A binder for this site on a response regulator from Pseudomonadota has to cover exposed nonpolar side chains on helices and loops while accommodating the acidic and basic groups scattered among them. Burying the first kind generally pays, whereas burying the second costs energy unless a partner replaces the lost water.

The target sequence was: MARILIAEDEDTLRTLVVRGLTQEGHDVIAAADGAEALDVLGREEGRFDLLLTDIRMPLMDGIALALSAARDYPDLIILLMTAYADQRERAHGLEALIHDVITKPFTLAELKVAVGEALASRGKAATGEAPDGGVSDGGGAGGA

The starting binder, a three-helix miniprotein of 70 residues, was: MSRLERLIRRVGSREEADAVLRAFREFKDRDVEGARRRGEYSPEQEAVHSAAWDGFIEFLARRLKRRLRQ

Backbone model:
């Protein structure tokens, strides 16, 4: 069981992925583009195990999203999806940021395997230990 | 330990850090130029994409510099 953020701009696929991963017992939150996904990450204080994002999306694409997320949330596992073989090859150089790239079309079974492998690669999907950031931002505490 | 933190920890010299940063800058250049050439970005999207790349590369440069002092 993990907490997963999906960024996918196609409504039908987004709904199917959410339902399939929820049936696996995961807690799934969805965003329709990269900017929305970043907003969710900020509001949830980065409390996700996995980001699953399409590469091509309007407004902010999945590579820009992955770069920002890897910078701000270093423990987040990142898994990309794409229909484009040349974009998949370009993602080869991002192994320091991303776990893998899934090629569309895929079955739900294939997605579940890829998600399971990504989560297992860390060995500690459910660790309770948060990084010491030391910084209190205005979004977290209400600390006015 | 994150994949990015593993990469940072394996860098043991200034030359290795420079090579890593150069590789990411080259990747940024190809990625942004390719999308521009295909007309896939509005000017606003291009700016967002470039800023995400620059922000990441600056972050990585700081972490590599910090690592090499240790």
């Amino acid at each position: 069981m993990a907490r997963i953020l999906i960024a996918e701009d196609e409504d039908t696929l987004r709904t199917l992925v959410v339902r399939g991963l929820t049936q696996e017992g995961h807690d799934v939150i969805a965003a329709a583009d990269g900017a929305e996904a970043l907003d969710v990450l900020g509001r949830e204080e980065g409390r996700f195990d996995l980001l699953l994002t399409d590469i091509r999306m309007p407004l902010m694409d999945g590579i820009a999203l992955a770069l920002s997320a890897a910078r701000d949330y270093p423990d987040l596992i990142i898994l990309l999806m794409t229909a484009y073989a040349d974009q998949r090859e370009r993602a080869h150089g991002l192994e320091a940021l991303i776990h893998d790239v899934i090629t569309k079309p895929f079955t739900l079974a294939e997605l579940k395997v890829a998600v399971g492998e990504a989560l297992a690669s860390r060995g500690k999907a459910a660790t309770g230990e948060a990084p010491d950031g030391g910084v209190s931002d205005g979004g977290g505490a209400g600390g006015a | 330990m994150s994949r990015l933190e593993r990469l940072i920890r394996r860098v043991g010299s200034r030359e290795e850090a420079d090579a890593v940063l150069r590789a990411f800058r080259e990747f940024k250049d190809r990625d942004v130029e390719g999308a521009r050439r295909r007309g896939e970005y509005s000017p606003e999207q291009e700016a967002v994409h470039s800023a995400a790349w620059d922000g990441f590369i600056e972050f990585l440069a700081r972490r590599l510099k910090r690592r090499l002092r240790q």

Every effect described here reflects a computer's assessment of a modelled interface, so structures and outcomes alike are computed rather than measured.

At the start, the binder's N-terminal end lay against the target's P74 and its loop from E95 to H99. Helix 2 reached the target's G93, L97 and R90, and helix 3 ran along its surface from L59 to R71.

In round 1, Q45R+H49R+A52G underperformed the starting design in silico by a wide margin. On helix 3, Q45 had rested on the target's L59, H49 had hydrogen-bonded to its D61, and A52 had touched its A64 and L67. The variant could not be placed reliably, so there were no new contacts to read and no single change to blame.

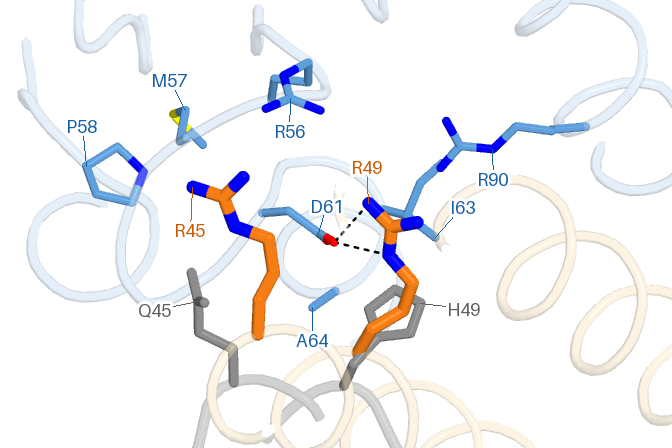
H49R and Q45R near the target's R56, D61 and A64, with old side chains gray, new ones orange and target residues blue. These views use one predicted model apiece and draw its polar contacts as dashes; a bond that most other predictions lack is treated as absent in the text.

Round 2 brought E5R, which greatly outperformed the starting design in silico and became the running best. The glutamate on helix 1 had made no lasting contact, while the arginine lay against the target's P74 and D75 and formed a salt bridge with the latter. Offering a positive charge to an acidic edge probably explains the gain. The binder's R3 also picked up a hydrogen bond to the backbone of the target's H99.

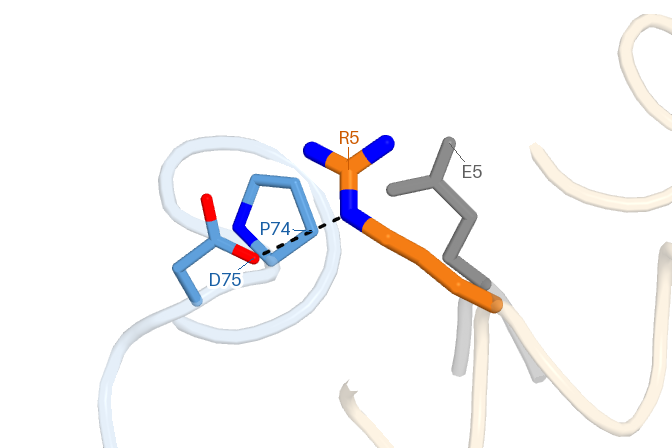
E5R beside the target's P74 and D75.

H49A, in round 3, underperformed the running best in silico and was dropped. Histidine had hydrogen-bonded to the target's D61, including its backbone, and fitted against A64, which alanine merely grazed. The binder's Y41 took up a hydrogen bond to D61, but apparently could not replace a ring that both filled the space and satisfied polar groups.

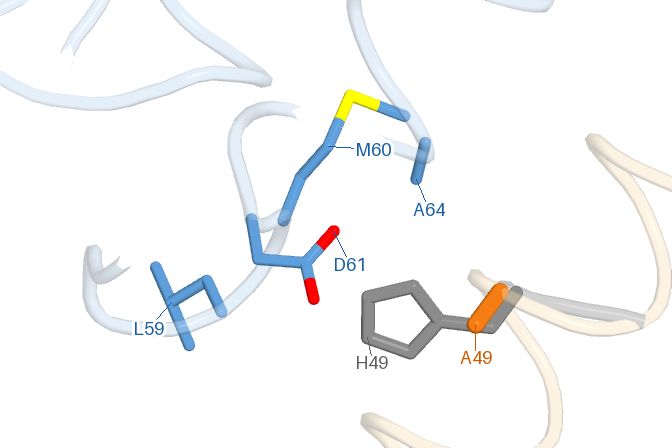
H49A with the target's L59, M60, D61 and A64.

Round 4 tested F56Y, and it badly underperformed in silico. Both rings sat among the target's L67, A70, R71 and L97, but the binder's H49 and F24 lost contacts elsewhere. This helix 3 position faces a largely nonpolar patch, where an unpaired hydroxyl may have been costly to bury or may have nudged the helix.

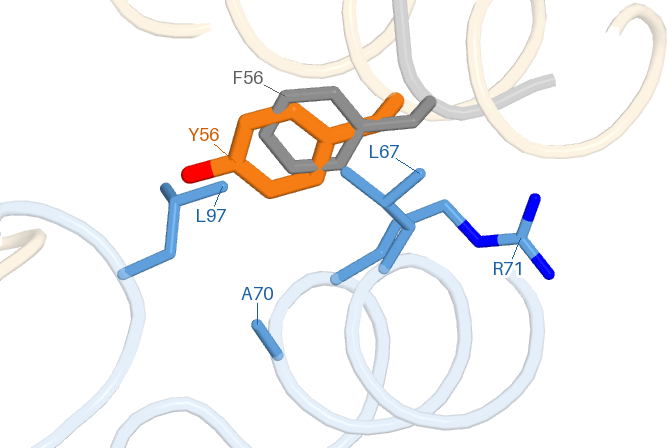
F56Y among the target's L67, A70, R71 and L97.

With L7I in round 5, the design again heavily underperformed in silico. Isoleucine on helix 1 pressed on the target's A96, which leucine had only brushed, but the binder's F24 lost the target's L94, and H49 lost part of its hold around D61 and A64. Branching close to the backbone may have altered how the binder's helices sat together.

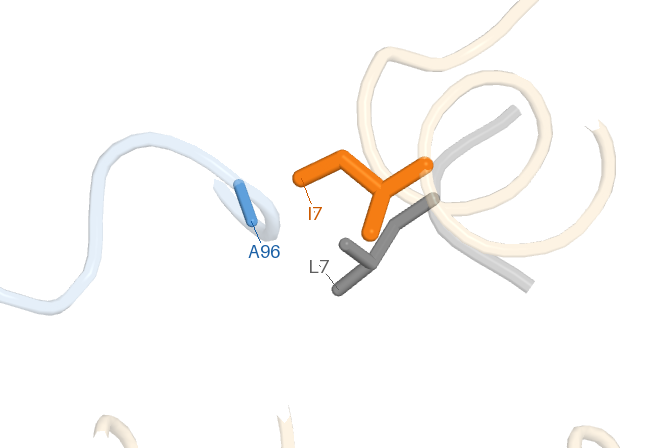
L7I next to the target's A96.

Round 6 combined R30F+Q45R+F59G, which underperformed the running best in silico by a long way. Position 30 still only skimmed the target's E89, and position 45 still lay on L59, but glycine gave up the contact F59 had made with the target's R71. Glycine also tends to destabilize helices, making it a plausible culprit, though the changes were not separated.

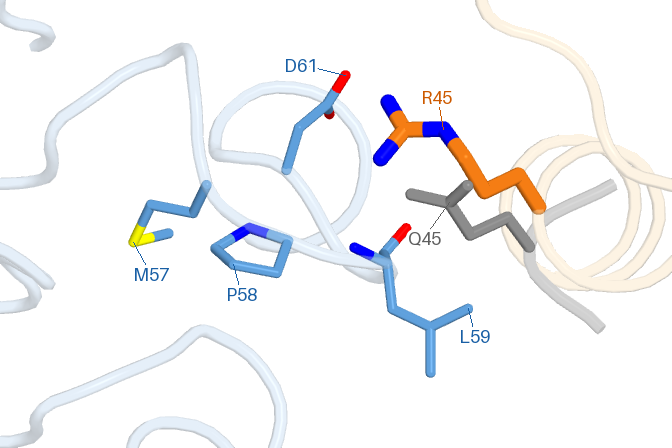
Q45R near the target's M57, P58, L59 and D61.

E26R outperformed the running best in silico in round 7 and was carried forward. Neither side chain at this helix 2 position made a persistent contact with the target, so the contacts do not explain the gain. A more positive binder might suit a target that is acidic overall.

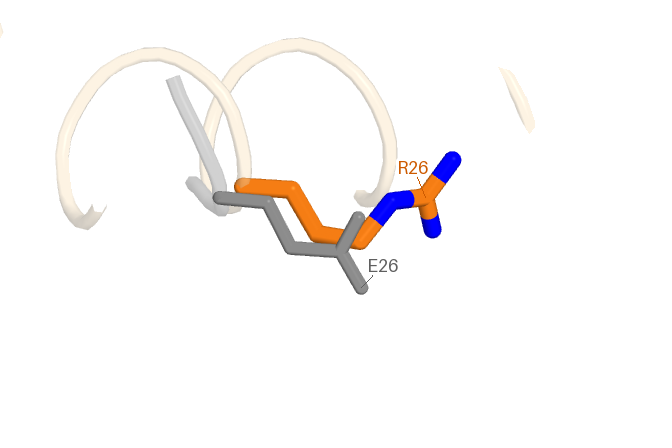
E26R, with no target residue close enough to be drawn.

In round 8, L4Q+R5H+F56I substantially underperformed in silico. Glutamine kept leucine's contacts and added a hydrogen bond to the backbone of the target's A70, and isoleucine touched the same residues as phenylalanine had. Histidine, however, lost the salt bridge to the target's D75. That loss agreed with round 2, although either of the other changes could have contributed.

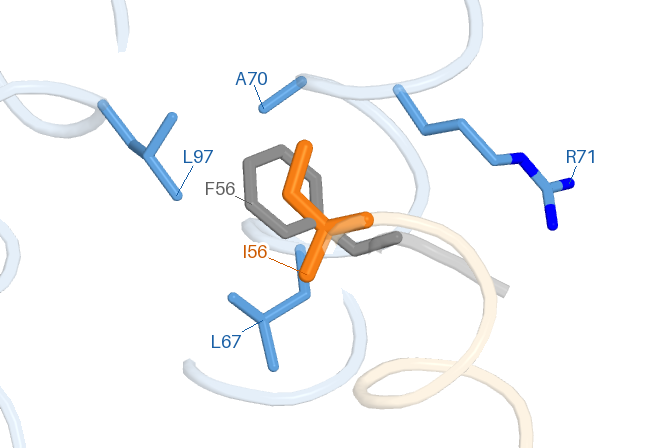
F56I among the target's L67, A70, R71 and L97.

Round 9 made the single change L4E, and the result sharply underperformed in silico. Leucine, at the start of helix 1, had covered the target's A70 and P74. Glutamate kept P74 and the backbone hydrogen bond to A96 but let go of A70, while the binder's S2 and R5 each lost a contact. A carboxylate probably sits poorly on this nonpolar spot so near the target's D75.

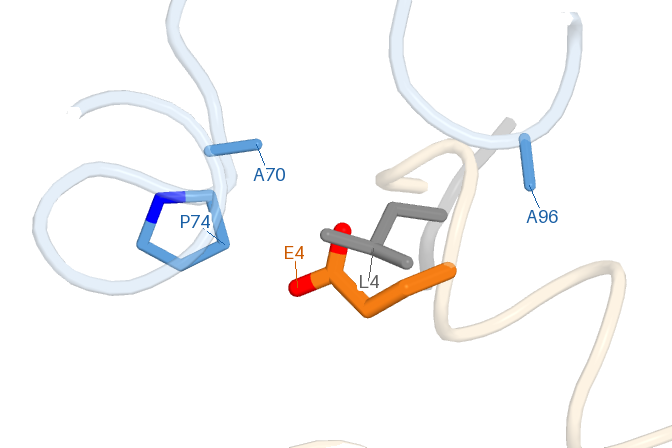
L4E with the target's A70, P74 and A96.

F27L+A35Q+F59R, in round 10, outperformed the running best in silico and replaced it. On helix 2, leucine kept the target's G93 but not L94, and glutamine, where alanine had reached nothing, hydrogen-bonded to the target's Q87 and lay against R90. On helix 3, arginine gave up the target's P74 but bonded to the backbone of R71 and formed a salt bridge with D72, despite the positive charge of R71 nearby.

The binder also shifted, pairing its R38 with the target's D86 and its E40 with the target's R56, while losing a few other contacts. The added polar pairs may have outweighed those losses, but no one change can take the credit.

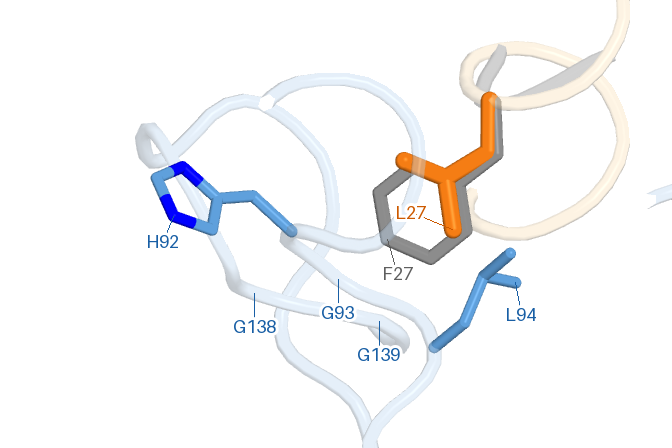
F27L near the target's H92, G93 and L94, with the old binder laid onto the new pose.

Round 11 tried H49W, which severely underperformed in silico. Histidine had by now been hydrogen-bonding to the backbones of the target's L59 and D61, and with tryptophan no dependable binding arrangement emerged. The larger ring was probably too bulky for that space.

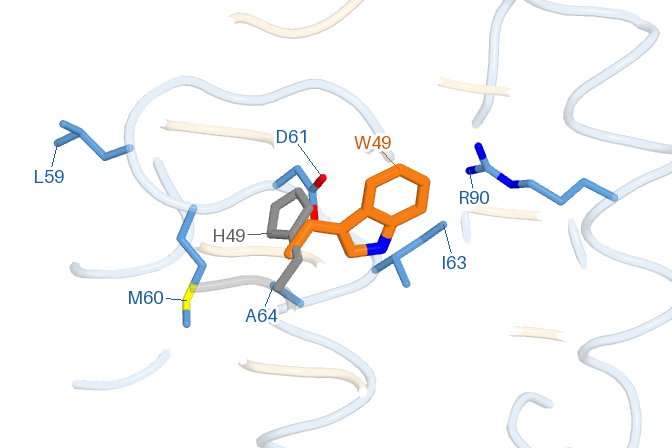
H49W near the target's L59, D61, I63 and A64.

V20I+R30K+V48I came out about level with the running best in silico in round 12 and was not kept. Positions 20 and 30 on helix 2 lost only glancing contacts, with the target's E89 and C-terminal tail, and position 48 on helix 3 stayed on M60. The binder shifted somewhat but seemed to tolerate these conservative swaps.

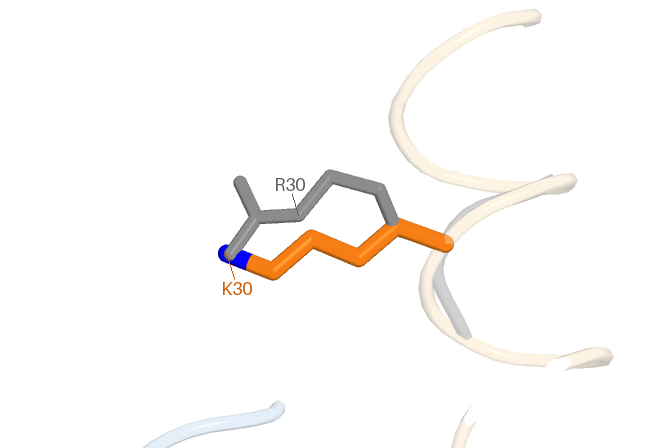
R30K, with the old binder laid onto the new pose and no target residue close enough to be drawn.

Alone in round 13, V20I made no appreciable difference in silico. Valine's faint touch on the target's A141 disappeared, and a few contacts appeared elsewhere without benefit, suggesting that this position contributed little to the interface.

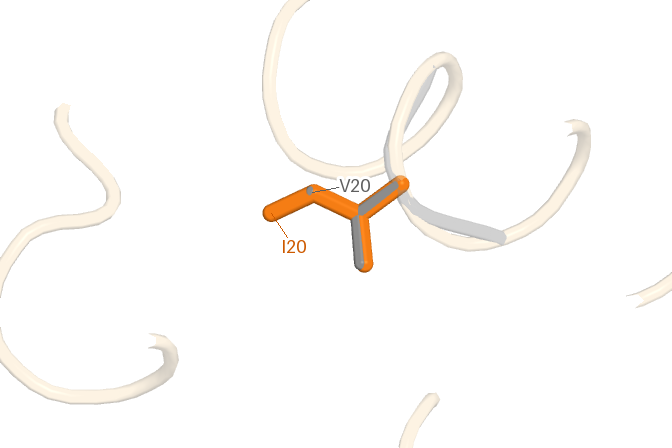
V20I, with the old binder laid onto the new pose and no target residue close enough to be drawn.

Round 14 introduced R10Y, which drastically underperformed in silico. The arginine on helix 1 had touched only A144, at the tip of the target's glycine-rich tail, yet the tyrosine variant could not be positioned with any certainty. So small a contact hardly explains the result, and the lost charge or an effect on the binder's fold may have mattered more.

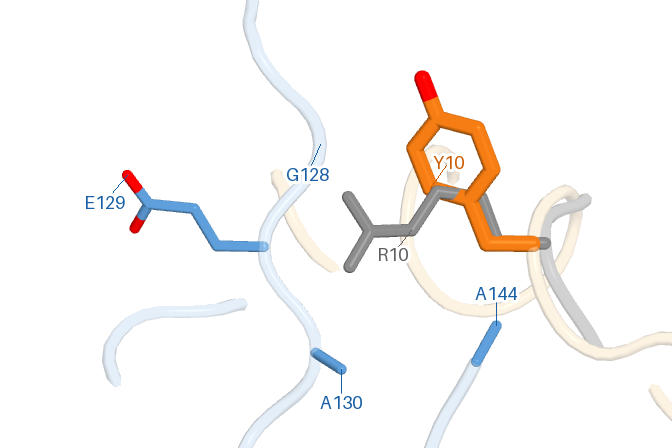
R10Y near the target's G128, E129, A130 and A144, with the variant laid onto the earlier design's pose.

F56Y returned in round 15 and underperformed the newer running best in silico, again by a large margin. Tyrosine kept the same four target neighbors, but the binder moved, and its S2 and R3 lost backbone hydrogen bonds to the target's P74 and E95. New contacts nearby did not compensate. The same outcome in two backgrounds suggests that this patch has no place for the hydroxyl.

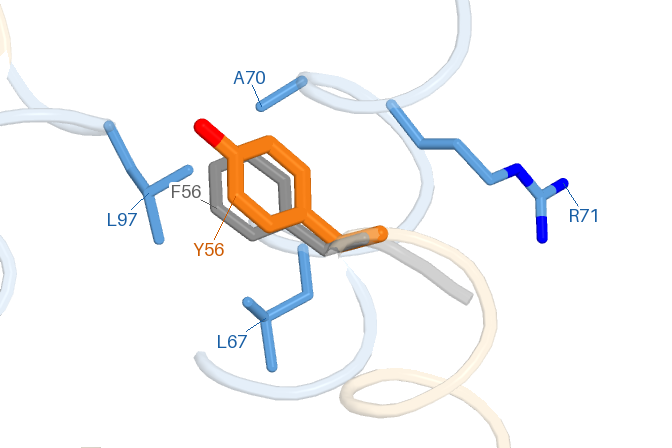
F56Y against the target's L67, A70, R71 and L97.

In round 16, V48I on its own roughly matched the running best in silico and was left out. Isoleucine lay on the target's M60 as valine had, with some movement of the binder, so either branched nonpolar side chain appeared adequate.

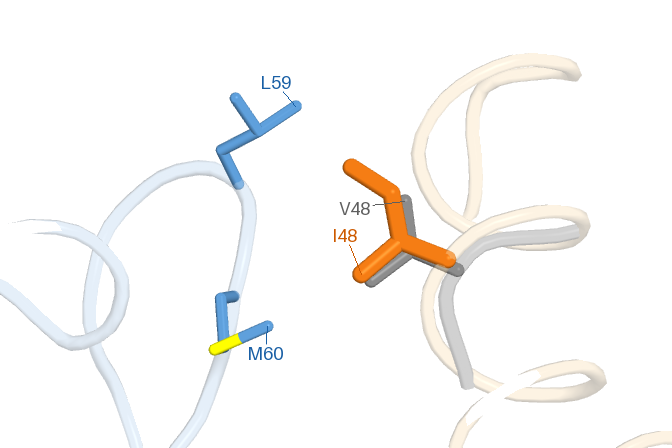
V48I beside the target's L59 and M60.

G12R, in round 17, left performance in silico essentially unchanged and was not adopted. This loop position engaged the target neither before nor after, and the result suggests that extra positive charge does not help wherever it is placed.

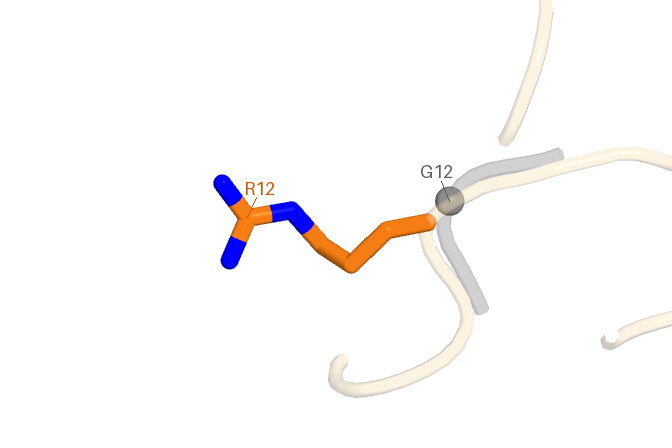
G12R, with no target residue close enough to be drawn.

Round 18 tested H49R by itself, and it markedly underperformed in silico. Arginine formed a salt bridge with the target's D61 but gave up histidine's backbone hydrogen bonds. The binder shifted, breaking the links from its Q35 and R38 to the target's Q87 and D86. Taken with alanine and tryptophan, this suggests that the site needed histidine's size and bonding geometry more than a complementary charge.

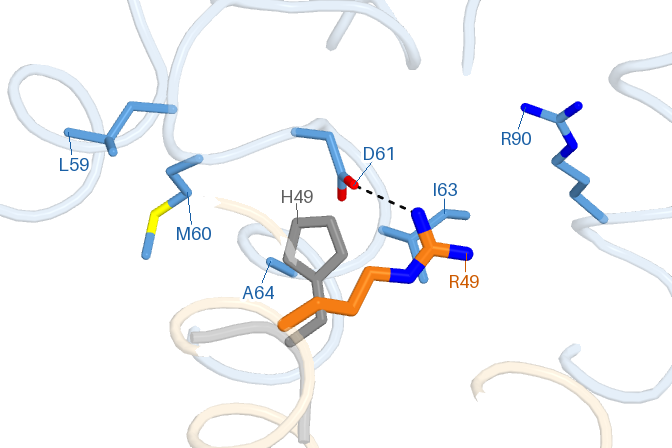
H49R with the target's L59, D61, I63 and A64.

The best design overall was the one from round 10, carrying E5R+E26R+F27L+A35Q+F59R, and it far outperformed the start in silico, with a confidently predicted interface.

Its sequence was: MSRLRRLIRRVGSREEADAVLRAFRRLKDRDVEGQRRRGEYSPEQEAVHSAAWDGFIERLARRLKRRLRQ

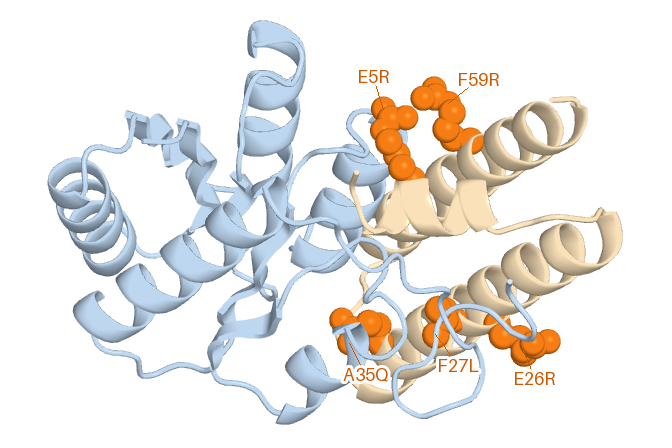
The whole final complex, with the target pale blue, the binder pale orange and side chains that differ from the start as orange spheres.

For this target, the predictions favor a closely fitted center on helix 3: histidine at binder position 49 against the target's L59, D61 and A64, and phenylalanine at 56 on its L67, A70 and L97, with valine or isoleucine at 48 over M60. On helix 1 they favor leucine at 4 and 7, beside the target's P74 and A96, and arginine at 5 to pair with D75. Arginines at 10 and 26 are also preferred, for less clear reasons, and glutamine at 35 and arginine at 59 supply polar partners for the target's Q87 and D72, though these were favored only together with leucine at 27. The predictions argue against a smaller or larger residue at 49, tyrosine at 10 or 56, an acid at 4 and isoleucine at 7, and against any new contact that comes at the expense of the existing fit.